# A nanobody against a Bacteroidales single-stranded DNA-binding protein

The target is a single-stranded DNA-binding protein from Bacteroidales, possibly one domain of it. Its site is a stretch of β-sheet, mixing hydrophobic and charged side chains, bordered by a helix and loops.

Target sequence: MPSINKVILLGHVGKEPDIRYVDQGVCVAQVRLATNEPGYTLANGTQVPERTEWHNVIFWRKLAETVEKYVHTGDAIYVEGKIQSRSYDDKQGITRYITEIWAEDLKLFSSKKDTAPTNG

Starting nanobody: EVQLVESGGGLVQAGGSLRLFCAASGFPVSRSDMAWLRQAPGKRREWVALILRSGLALYADSVKDRFTISRDNAKNTVSLQMNSLKPEDTAIYFCARFSKGGGPLWGQGTQVTVSS

Modelled complex:
């Protein structure tokens, strides 16, 4: 049976990415990415507030290195990836569940080099 | 030698329409993820519309239902149809091409000015 596991997110970075190097120099980056649904008002005047959803996005290898160099708090980014759920038992024997987005593509909308060199 | 050249900008009255074009060279737009971004005076560049190589088009909320991104594979161009224009749409509009894991390539931009 064929299946699809695909996530597309475009949002804003909530805090500076966590960067780690593991397994003899493999770069791993973790990004907290926010997506928003705007608020609205119903016909009867009831206000429905804006809602923010937070995503844990994991980047590996070259994508992680790009995150390290160019991605900062507040930046808009586009991510494609897969949902990856995993579990572990904590020290009290309680099973904990973690849901992550493992990134397969990254698009940057901000440019760090938006200043042209001024050569007199 | 990859290049993007934007055109079609100009002055238009509020409520009017304008069509921007992005001429690409050195790569096929049909196999590329492409976007339009804009930068208003004193503001950061923001994304406006994105078209994936699959054909999926995504839009910023502020332009949804007013703007349409499309590409013409025969002319190797990407276009942005802008309807019901508002003064807040005034900006320099940039075409961008993305590659997997790499930074985007930008054009020089084309000015759009919407008078009230």
């Amino acid at each position: 049976m064929p299946s699809i596991n695909k996530v597309i997110l475009l949002g804003h970075v909530g805090k500076e990415p966590d960067i780690r190097y593991v397994d003899q120099g493999v770069c791993v980056a973790q990004v907290r990415l926010a997506t928003n649904e705007p608020g609205y008002t119903l016909a009867n005047g009831t206000q429905v507030p804006e809602r923010t959803e937070w995503h844990n996005v994991i980047f590996w290898r070259k994508l992680a290195e790009t995150v390290e160099k160019y991605v900062h708090t507040g930046d808009a980014i586009y991510v494609e990836g897969k949902i990856q759920s995993r579990s572990y038992d904590d020290k009290q024997g309680i099973t904990r569940y973690i849901t992550e987005i493992w990134a397969e593509d990254l698009k940057l909308f901000s440019s760090k080099k938006d200043t042209a060199p001024t050569n007199g | 030698e990859v290049q993007l050249v934007e055109s079609g900008g100009g002055l238009v009255q509020a409520g009017g329409s304008l069509r921007l074009f992005c001429a690409a060279s050195g790569f096929p737009v049909s196999r590329s993820d492409m976007a339009w971004l804009r930068q208003a005076p004193g503001k950061r560049r923001e994304w406006v519309a994105l078209i994936l190589r699959s054909g999926l088009a995504l839009y910023a909320d502020s332009v949804k239902d007013r703007f349409t991104i499309s590409r013409d594979n025969a002319k190797n161009t990407v276009s942005l149809q802008m309807n019901s224009l508002k003064p807040e749409d005034t900006a320099i509009y940039f075409c961008a091409r993305f590659s997997k894991g790499g930074g985007p390539l930008w054009g020089q931009g084309t000015q759009v000015t919407v008078s009230s």

Numbering runs sequentially along each chain, without an antibody scheme, and all mutations are in the binder. Structures and outcomes alike are computed, not measured: each effect comes from comparing predicted interfaces.

In the starting model, the binder's Leu37, Trp47 and Phe98 surround target Phe109. Its Leu50 and Leu52 rest on target Tyr78, and its Asp33 forms a salt bridge with target Lys107. This design is the first running best, and each mutant is built on the running best of the moment.

## The CDR loops over the sheet

L52F+F98Y+P104V scores level with the running best and is set aside. In CDR2, Phe52 keeps leucine's contact with target Tyr78. In CDR3, Tyr98 still lies against target Lys107 and Phe109 and adds a hydrogen bond to the Leu108 backbone, while Val104 gives up proline's faint touch on that leucine. The pose shifts and binder Leu50 leaves Tyr78, so gains and losses may cancel.

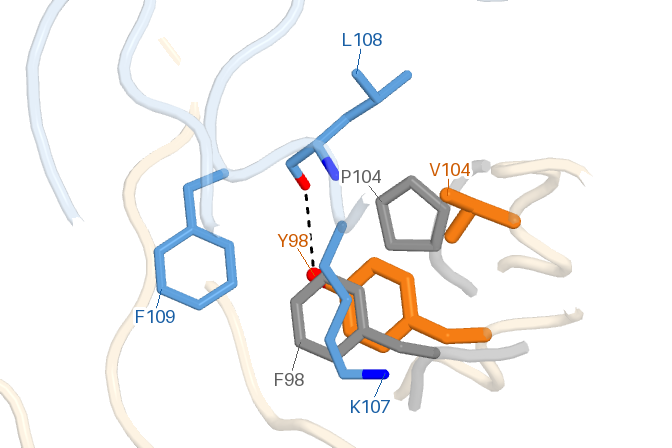
F98Y and P104V beside target Lys107, Leu108 and Phe109, with old side chains gray, new ones orange and target residues blue. Only one of the repeated predictions is pictured each time, with dashes for its possible hydrogen bonds; some don't hold up in repeat predictions, and the text doesn't count them.

L52D scores far below the running best. Leucine lay against target Tyr78, but with aspartate the nanobody can no longer be placed reliably. A short, charged side chain probably makes a poor cover for the ring, and it is costly to strip of water.

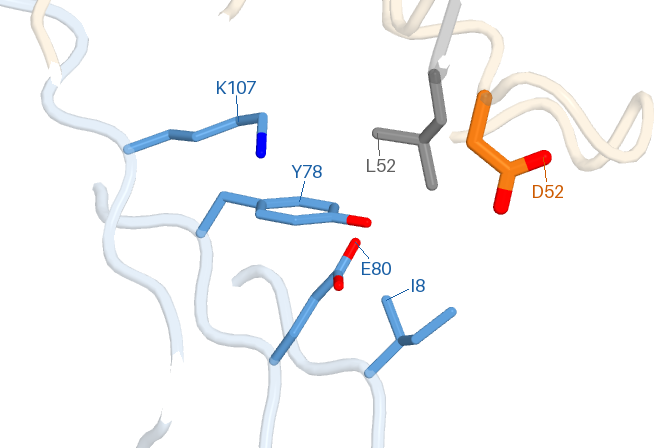
L52D with target Ile8, Tyr78, Glu80 and Lys107.

L52D+K100N also lands far below, with no dependable pose. Lys100, in CDR3, only grazed target Glu104 and Asp105. Since L52D alone is enough for such a drop, little can be learned about the asparagine.

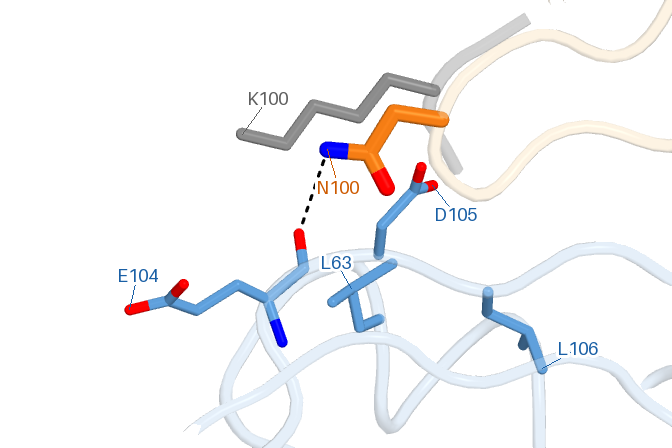
K100N near target Leu63, Glu104, Asp105 and Leu106.

P28T leaves the score about unchanged and is not kept. Neither proline nor threonine at this CDR1 position makes a lasting contact with the target, which fits the lack of effect.

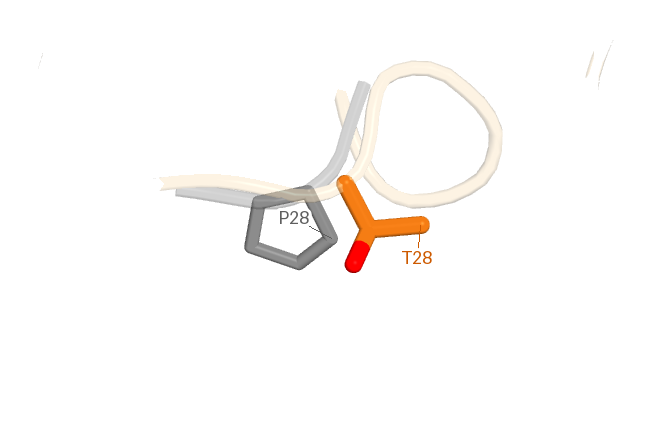
P28T, with no target residue close enough to draw.

With L52F+K100F+G101P, the score falls far below the running best, and the pose becomes uncertain. Phe52 was tolerated in the first mutant, so suspicion falls on CDR3. The backbone of Gly101 was hydrogen-bonded to target Thr66, and proline, rigid and lacking an amide hydrogen, could upset that arrangement. The bulky Phe100 may also contribute.

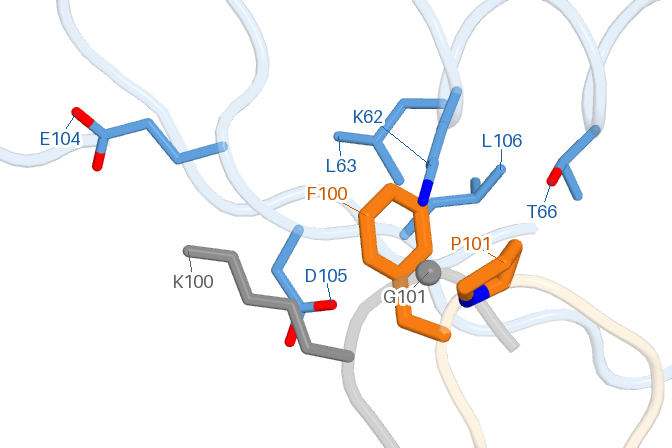
K100F and G101P, laid onto the earlier pose, near target Lys62, Leu63, Thr66 and Glu104 to Leu106.

L50F scores far below the running best. Leu50 of CDR2 sat against target Tyr78, and the mutant finds no convincing placement. Because phenylalanine is also hydrophobic, the likely trouble is its size or shape.

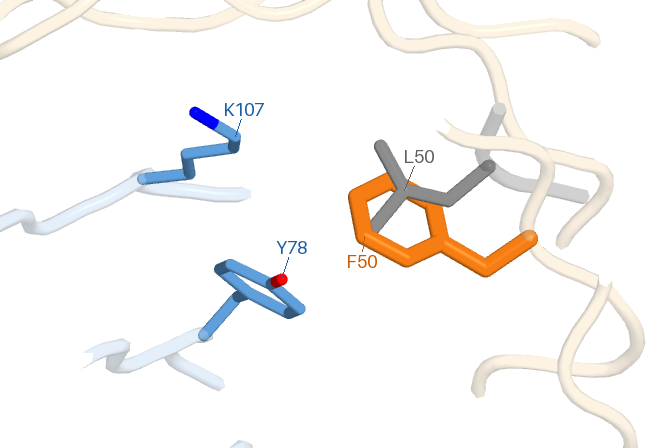
L50F beside target Tyr78 and Lys107.

For D33S+K100N the score is again far below, and the model cannot settle on a complex. Serine removes the CDR1 charge that sat uncomfortably near target Asp105, but it also forfeits the salt bridge to target Lys107. That loss is a plausible cause, although the second mutation prevents a firm assignment.

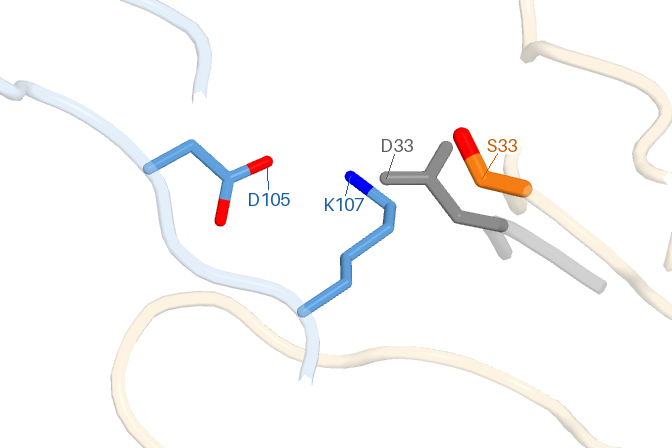
D33S with target Asp105 and Lys107.

P28T+L52D comes in far below the running best, without a trustworthy pose. This matches the single mutants: a neutral change away from the interface does not make up for losing leucine against target Tyr78.

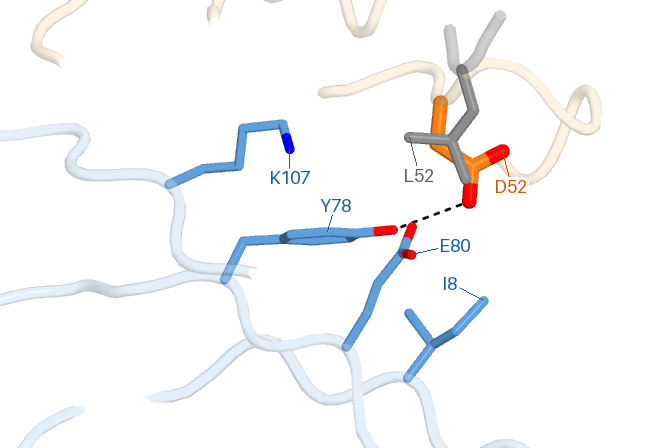
L52D in the double mutant, near target Ile8, Tyr78, Glu80 and Lys107.

## The sheet around Tyr78 and Phe109

L58F+F98L+S99F scores above the starting design and becomes the running best. In CDR2, Leu58 merely brushed target Ile8 and Tyr78, whereas the larger Phe58 rests on Ile8. Leu98 preserves the contacts with target Lys107 and Phe109, and Phe99 lightly touches target Leu106 and Lys107, where serine had no steady partner.

Unchanged CDR3 residues also gain. Lys100 meets target Asp105, Gly101 makes a backbone-to-backbone hydrogen bond with target Leu106, and Pro104 reaches target Phe109. The loop seems to seat more closely, though no one mutation can be credited.

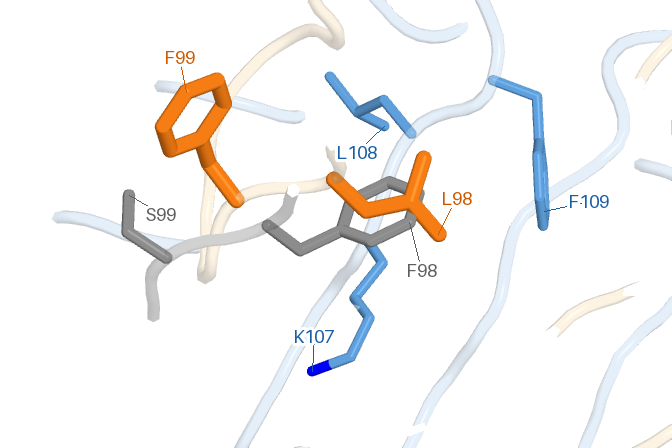
F98L and S99F near target Lys107, Leu108 and Phe109.

D33L+L98F drops far below the new running best, and its pose is unresolved. Leucine cannot replace Asp33's salt bridge to target Lys107, and the restored Phe98 may no longer suit the altered loop. Both mutants that remove Asp33 fare badly, which suggests, without proving, that its charge matters.

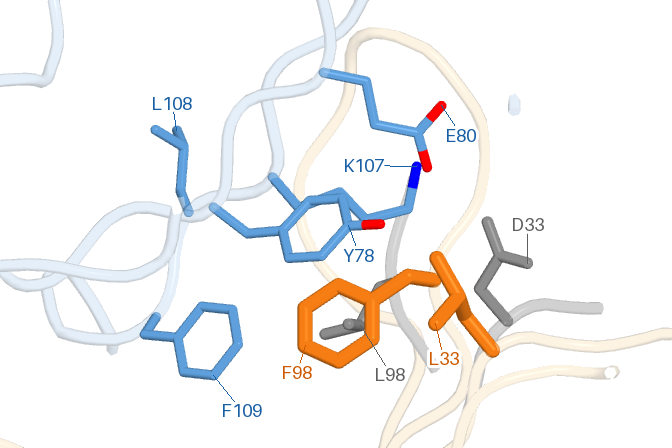
L98F and D33L with target Tyr78, Glu80 and Lys107 to Phe109.

The score of L50I+L98F+F99W is far below the running best, with no reliable complex. Isoleucine moves the branch point of the side chain facing target Tyr78, while two larger residues enter CDR3 near target Lys107. Either kind of change could spoil a close fit.

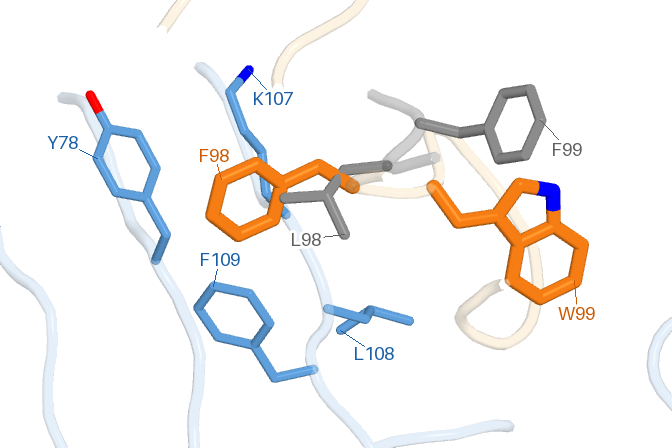
L98F and F99W with target Tyr78 and Lys107 to Phe109.

L52D, now made in the updated background, scores far below it. Once more the model loses its hold on the pose when leucine leaves target Tyr78, so the added CDR3 contacts do not appear to compensate.

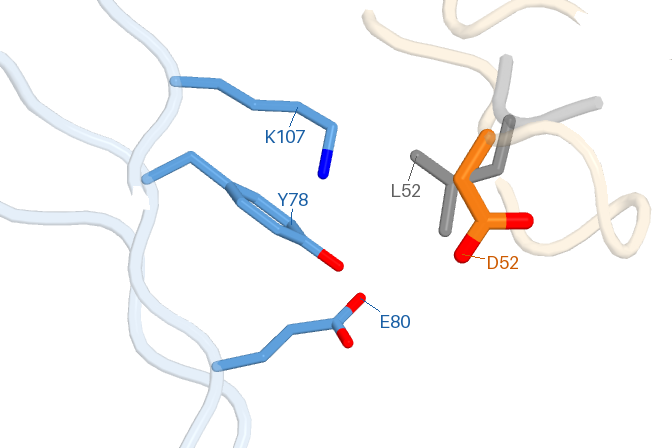
L52D near target Tyr78, Glu80 and Lys107.

L50D+L98I ends far below the running best and gives no credible placement. Aspartate replaces a hydrophobic partner of target Tyr78 with a charge, and isoleucine reshapes the side chain that met target Lys107 and Phe109. The charge looks the harsher change, but the two are not separated.

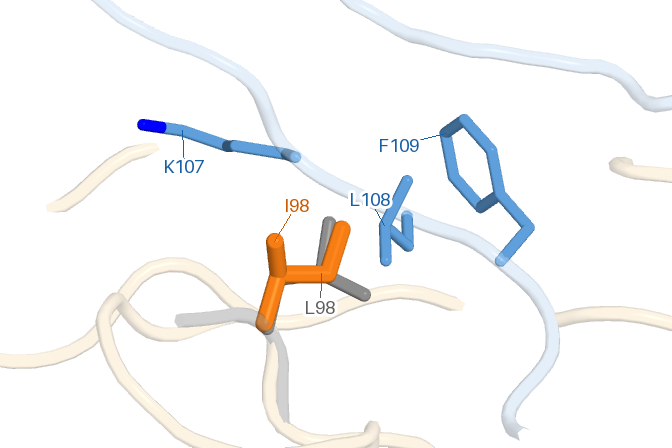
L98I, laid onto the earlier pose, with target Lys107, Leu108 and Phe109.

L50E+L98W+G101F likewise scores far below, its pose in doubt. It brings a charge to the residue facing target Tyr78 and a large ring to the one facing target Phe109. It also replaces the glycine whose backbone bonded to target Thr66 and Leu106. Any of these could be responsible.

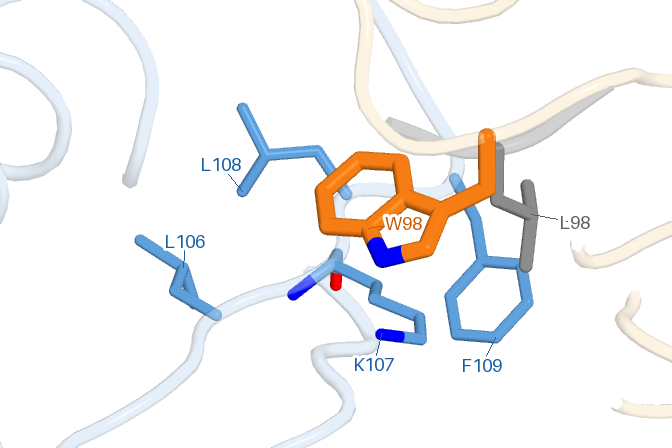
L98W, laid onto the earlier pose, with target Leu106 to Phe109.

## The helix, the tail and the edges of the sheet

G103R scores above the running best and takes its place. Gly103 of CDR3 only skimmed target Leu108, Ser110 and Ser111. Arginine reaches Tyr70 on the target's helix and forms a salt bridge with Asp114 in its tail. A long side chain ending in a flat, positive group suits both an aromatic ring and a carboxylate, and this apparently outweighs binder Pro104 losing contact with target Ser110.

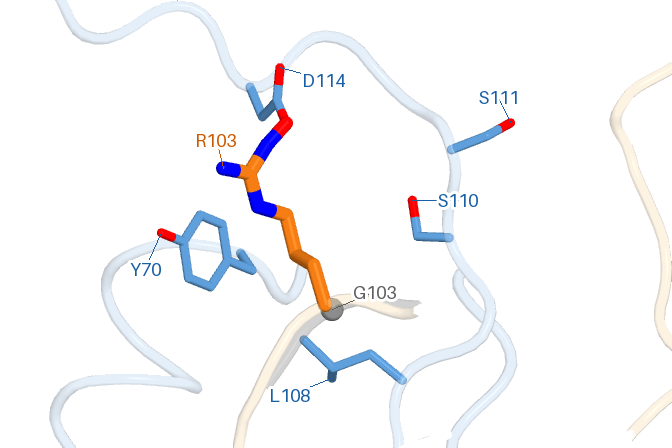
G103R with target Tyr70, Leu108, Ser110, Ser111 and Asp114.

F99D scores below the running best. Both side chains make only glancing contact with target Leu106 and Lys107, so the contacts do not explain the decline. Phenylalanine may help to shape CDR3 itself.

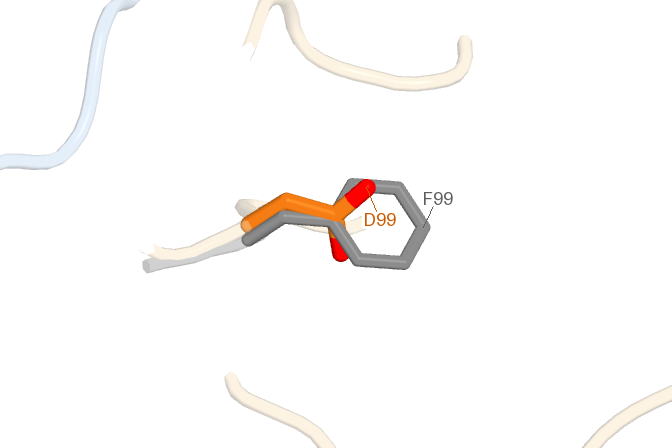
F99D, with no target residue close enough to draw.

L52F+F58L also falls below the running best. Phe52 keeps target Tyr78 and adds Lys107, but binder Leu50 moves from Tyr78 to target Phe109. Leu58 loses the contact with target Ile8, already faint in the running best. Either the rearrangement or the smaller residue at 58 could account for the cost.

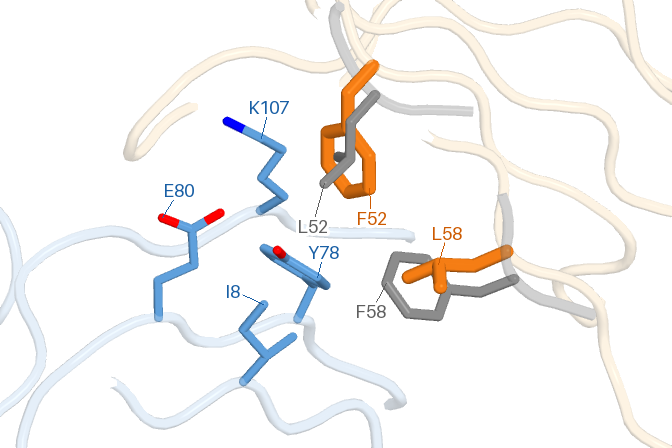
L52F and F58L with target Ile8, Tyr78, Glu80 and Lys107.

F58Q+G102P+R103N scores far below the running best and cannot be positioned with confidence. Asparagine is uncharged and shorter than arginine, so it cannot keep the salt bridge to target Asp114 and probably misses Tyr70. Proline stiffens CDR3 where glycine passed lightly by target Thr66, Leu106 and Leu108, and glutamine puts a polar group near target Ile8. Their shares are unknown.

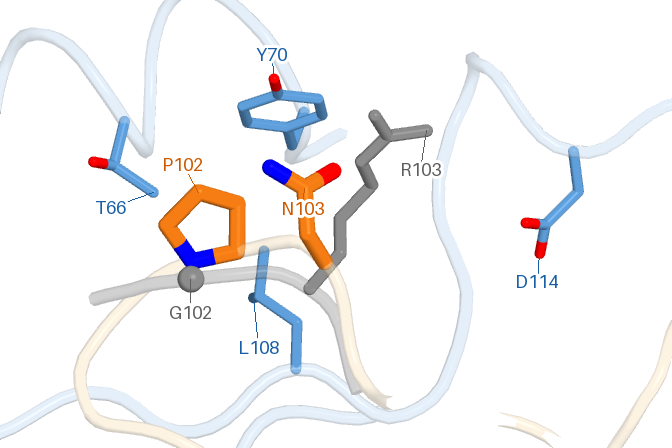
R103N and G102P near target Thr66, Tyr70, Leu108 and Asp114.

A35M+K100N scores above the running best and is carried forward. Ala35 of CDR1 hardly reached target Phe109, whereas the longer, flexible methionine lies against the ring and plausibly fills a gap. Asn100 keeps lysine's contact with target Asp105, while its hydrogen bond goes to the backbone of target Leu106 instead of Glu104. Neither mutation is isolated, but the result suggests that the earlier K100N mutants suffered mainly from their other changes.

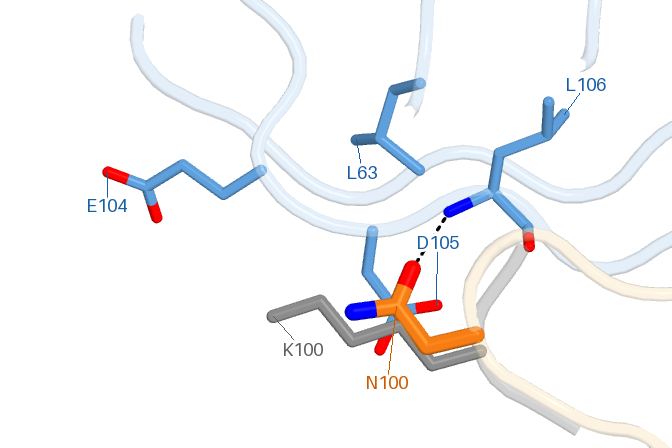
K100N with target Leu63, Glu104, Asp105 and Leu106.

## The whole interface

The best design overall carries A35M+L58F+F98L+S99F+K100N+G103R. It scores far above the start, and its interface is predicted with confidence.

Final nanobody: EVQLVESGGGLVQAGGSLRLFCAASGFPVSRSDMMWLRQAPGKRREWVALILRSGLAFYADSVKDRFTISRDNAKNTVSLQMNSLKPEDTAIYFCARLFNGGRPLWGQGTQVTVSS

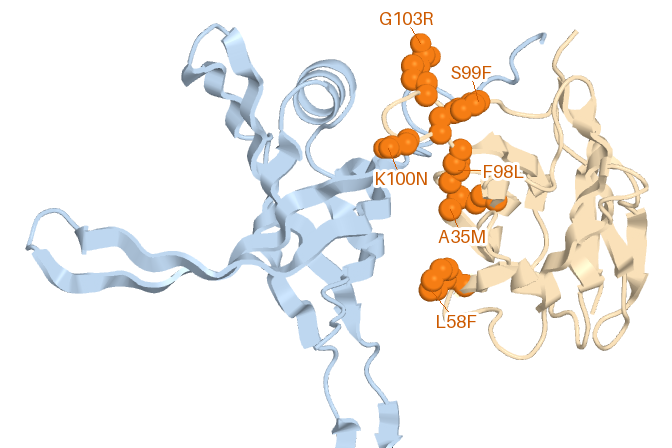
The final complex, target pale blue and binder pale orange, with side chains that differ from the start as orange spheres.

The predictions favor a hydrophobic cradle for target Phe109, formed by binder Met35, Leu37, Trp47, Leu98, Pro104 and Trp106. They favor leucines at binder positions 50 and 52 against target Tyr78, with phenylalanine at 58 toward target Ile8 and another at 99, whose role is less clear.

Around this core they favor specific polar partners: binder Asp33 for target Lys107, and binder Arg103 for target Tyr70 and Asp114. Binder Asn100 and the backbone of Gly101 hydrogen-bond to target Leu106, and Gly101 also bonds to target Thr66.

The clearest changes to avoid, each tested alone, are aspartate at 52 or 99 and phenylalanine at 50. On weaker evidence from combined mutations, the predictions also disfavor other replacements of Leu50, removal of Asp33, and rigid or bulky residues in place of the CDR3 glycines at 101 and 102.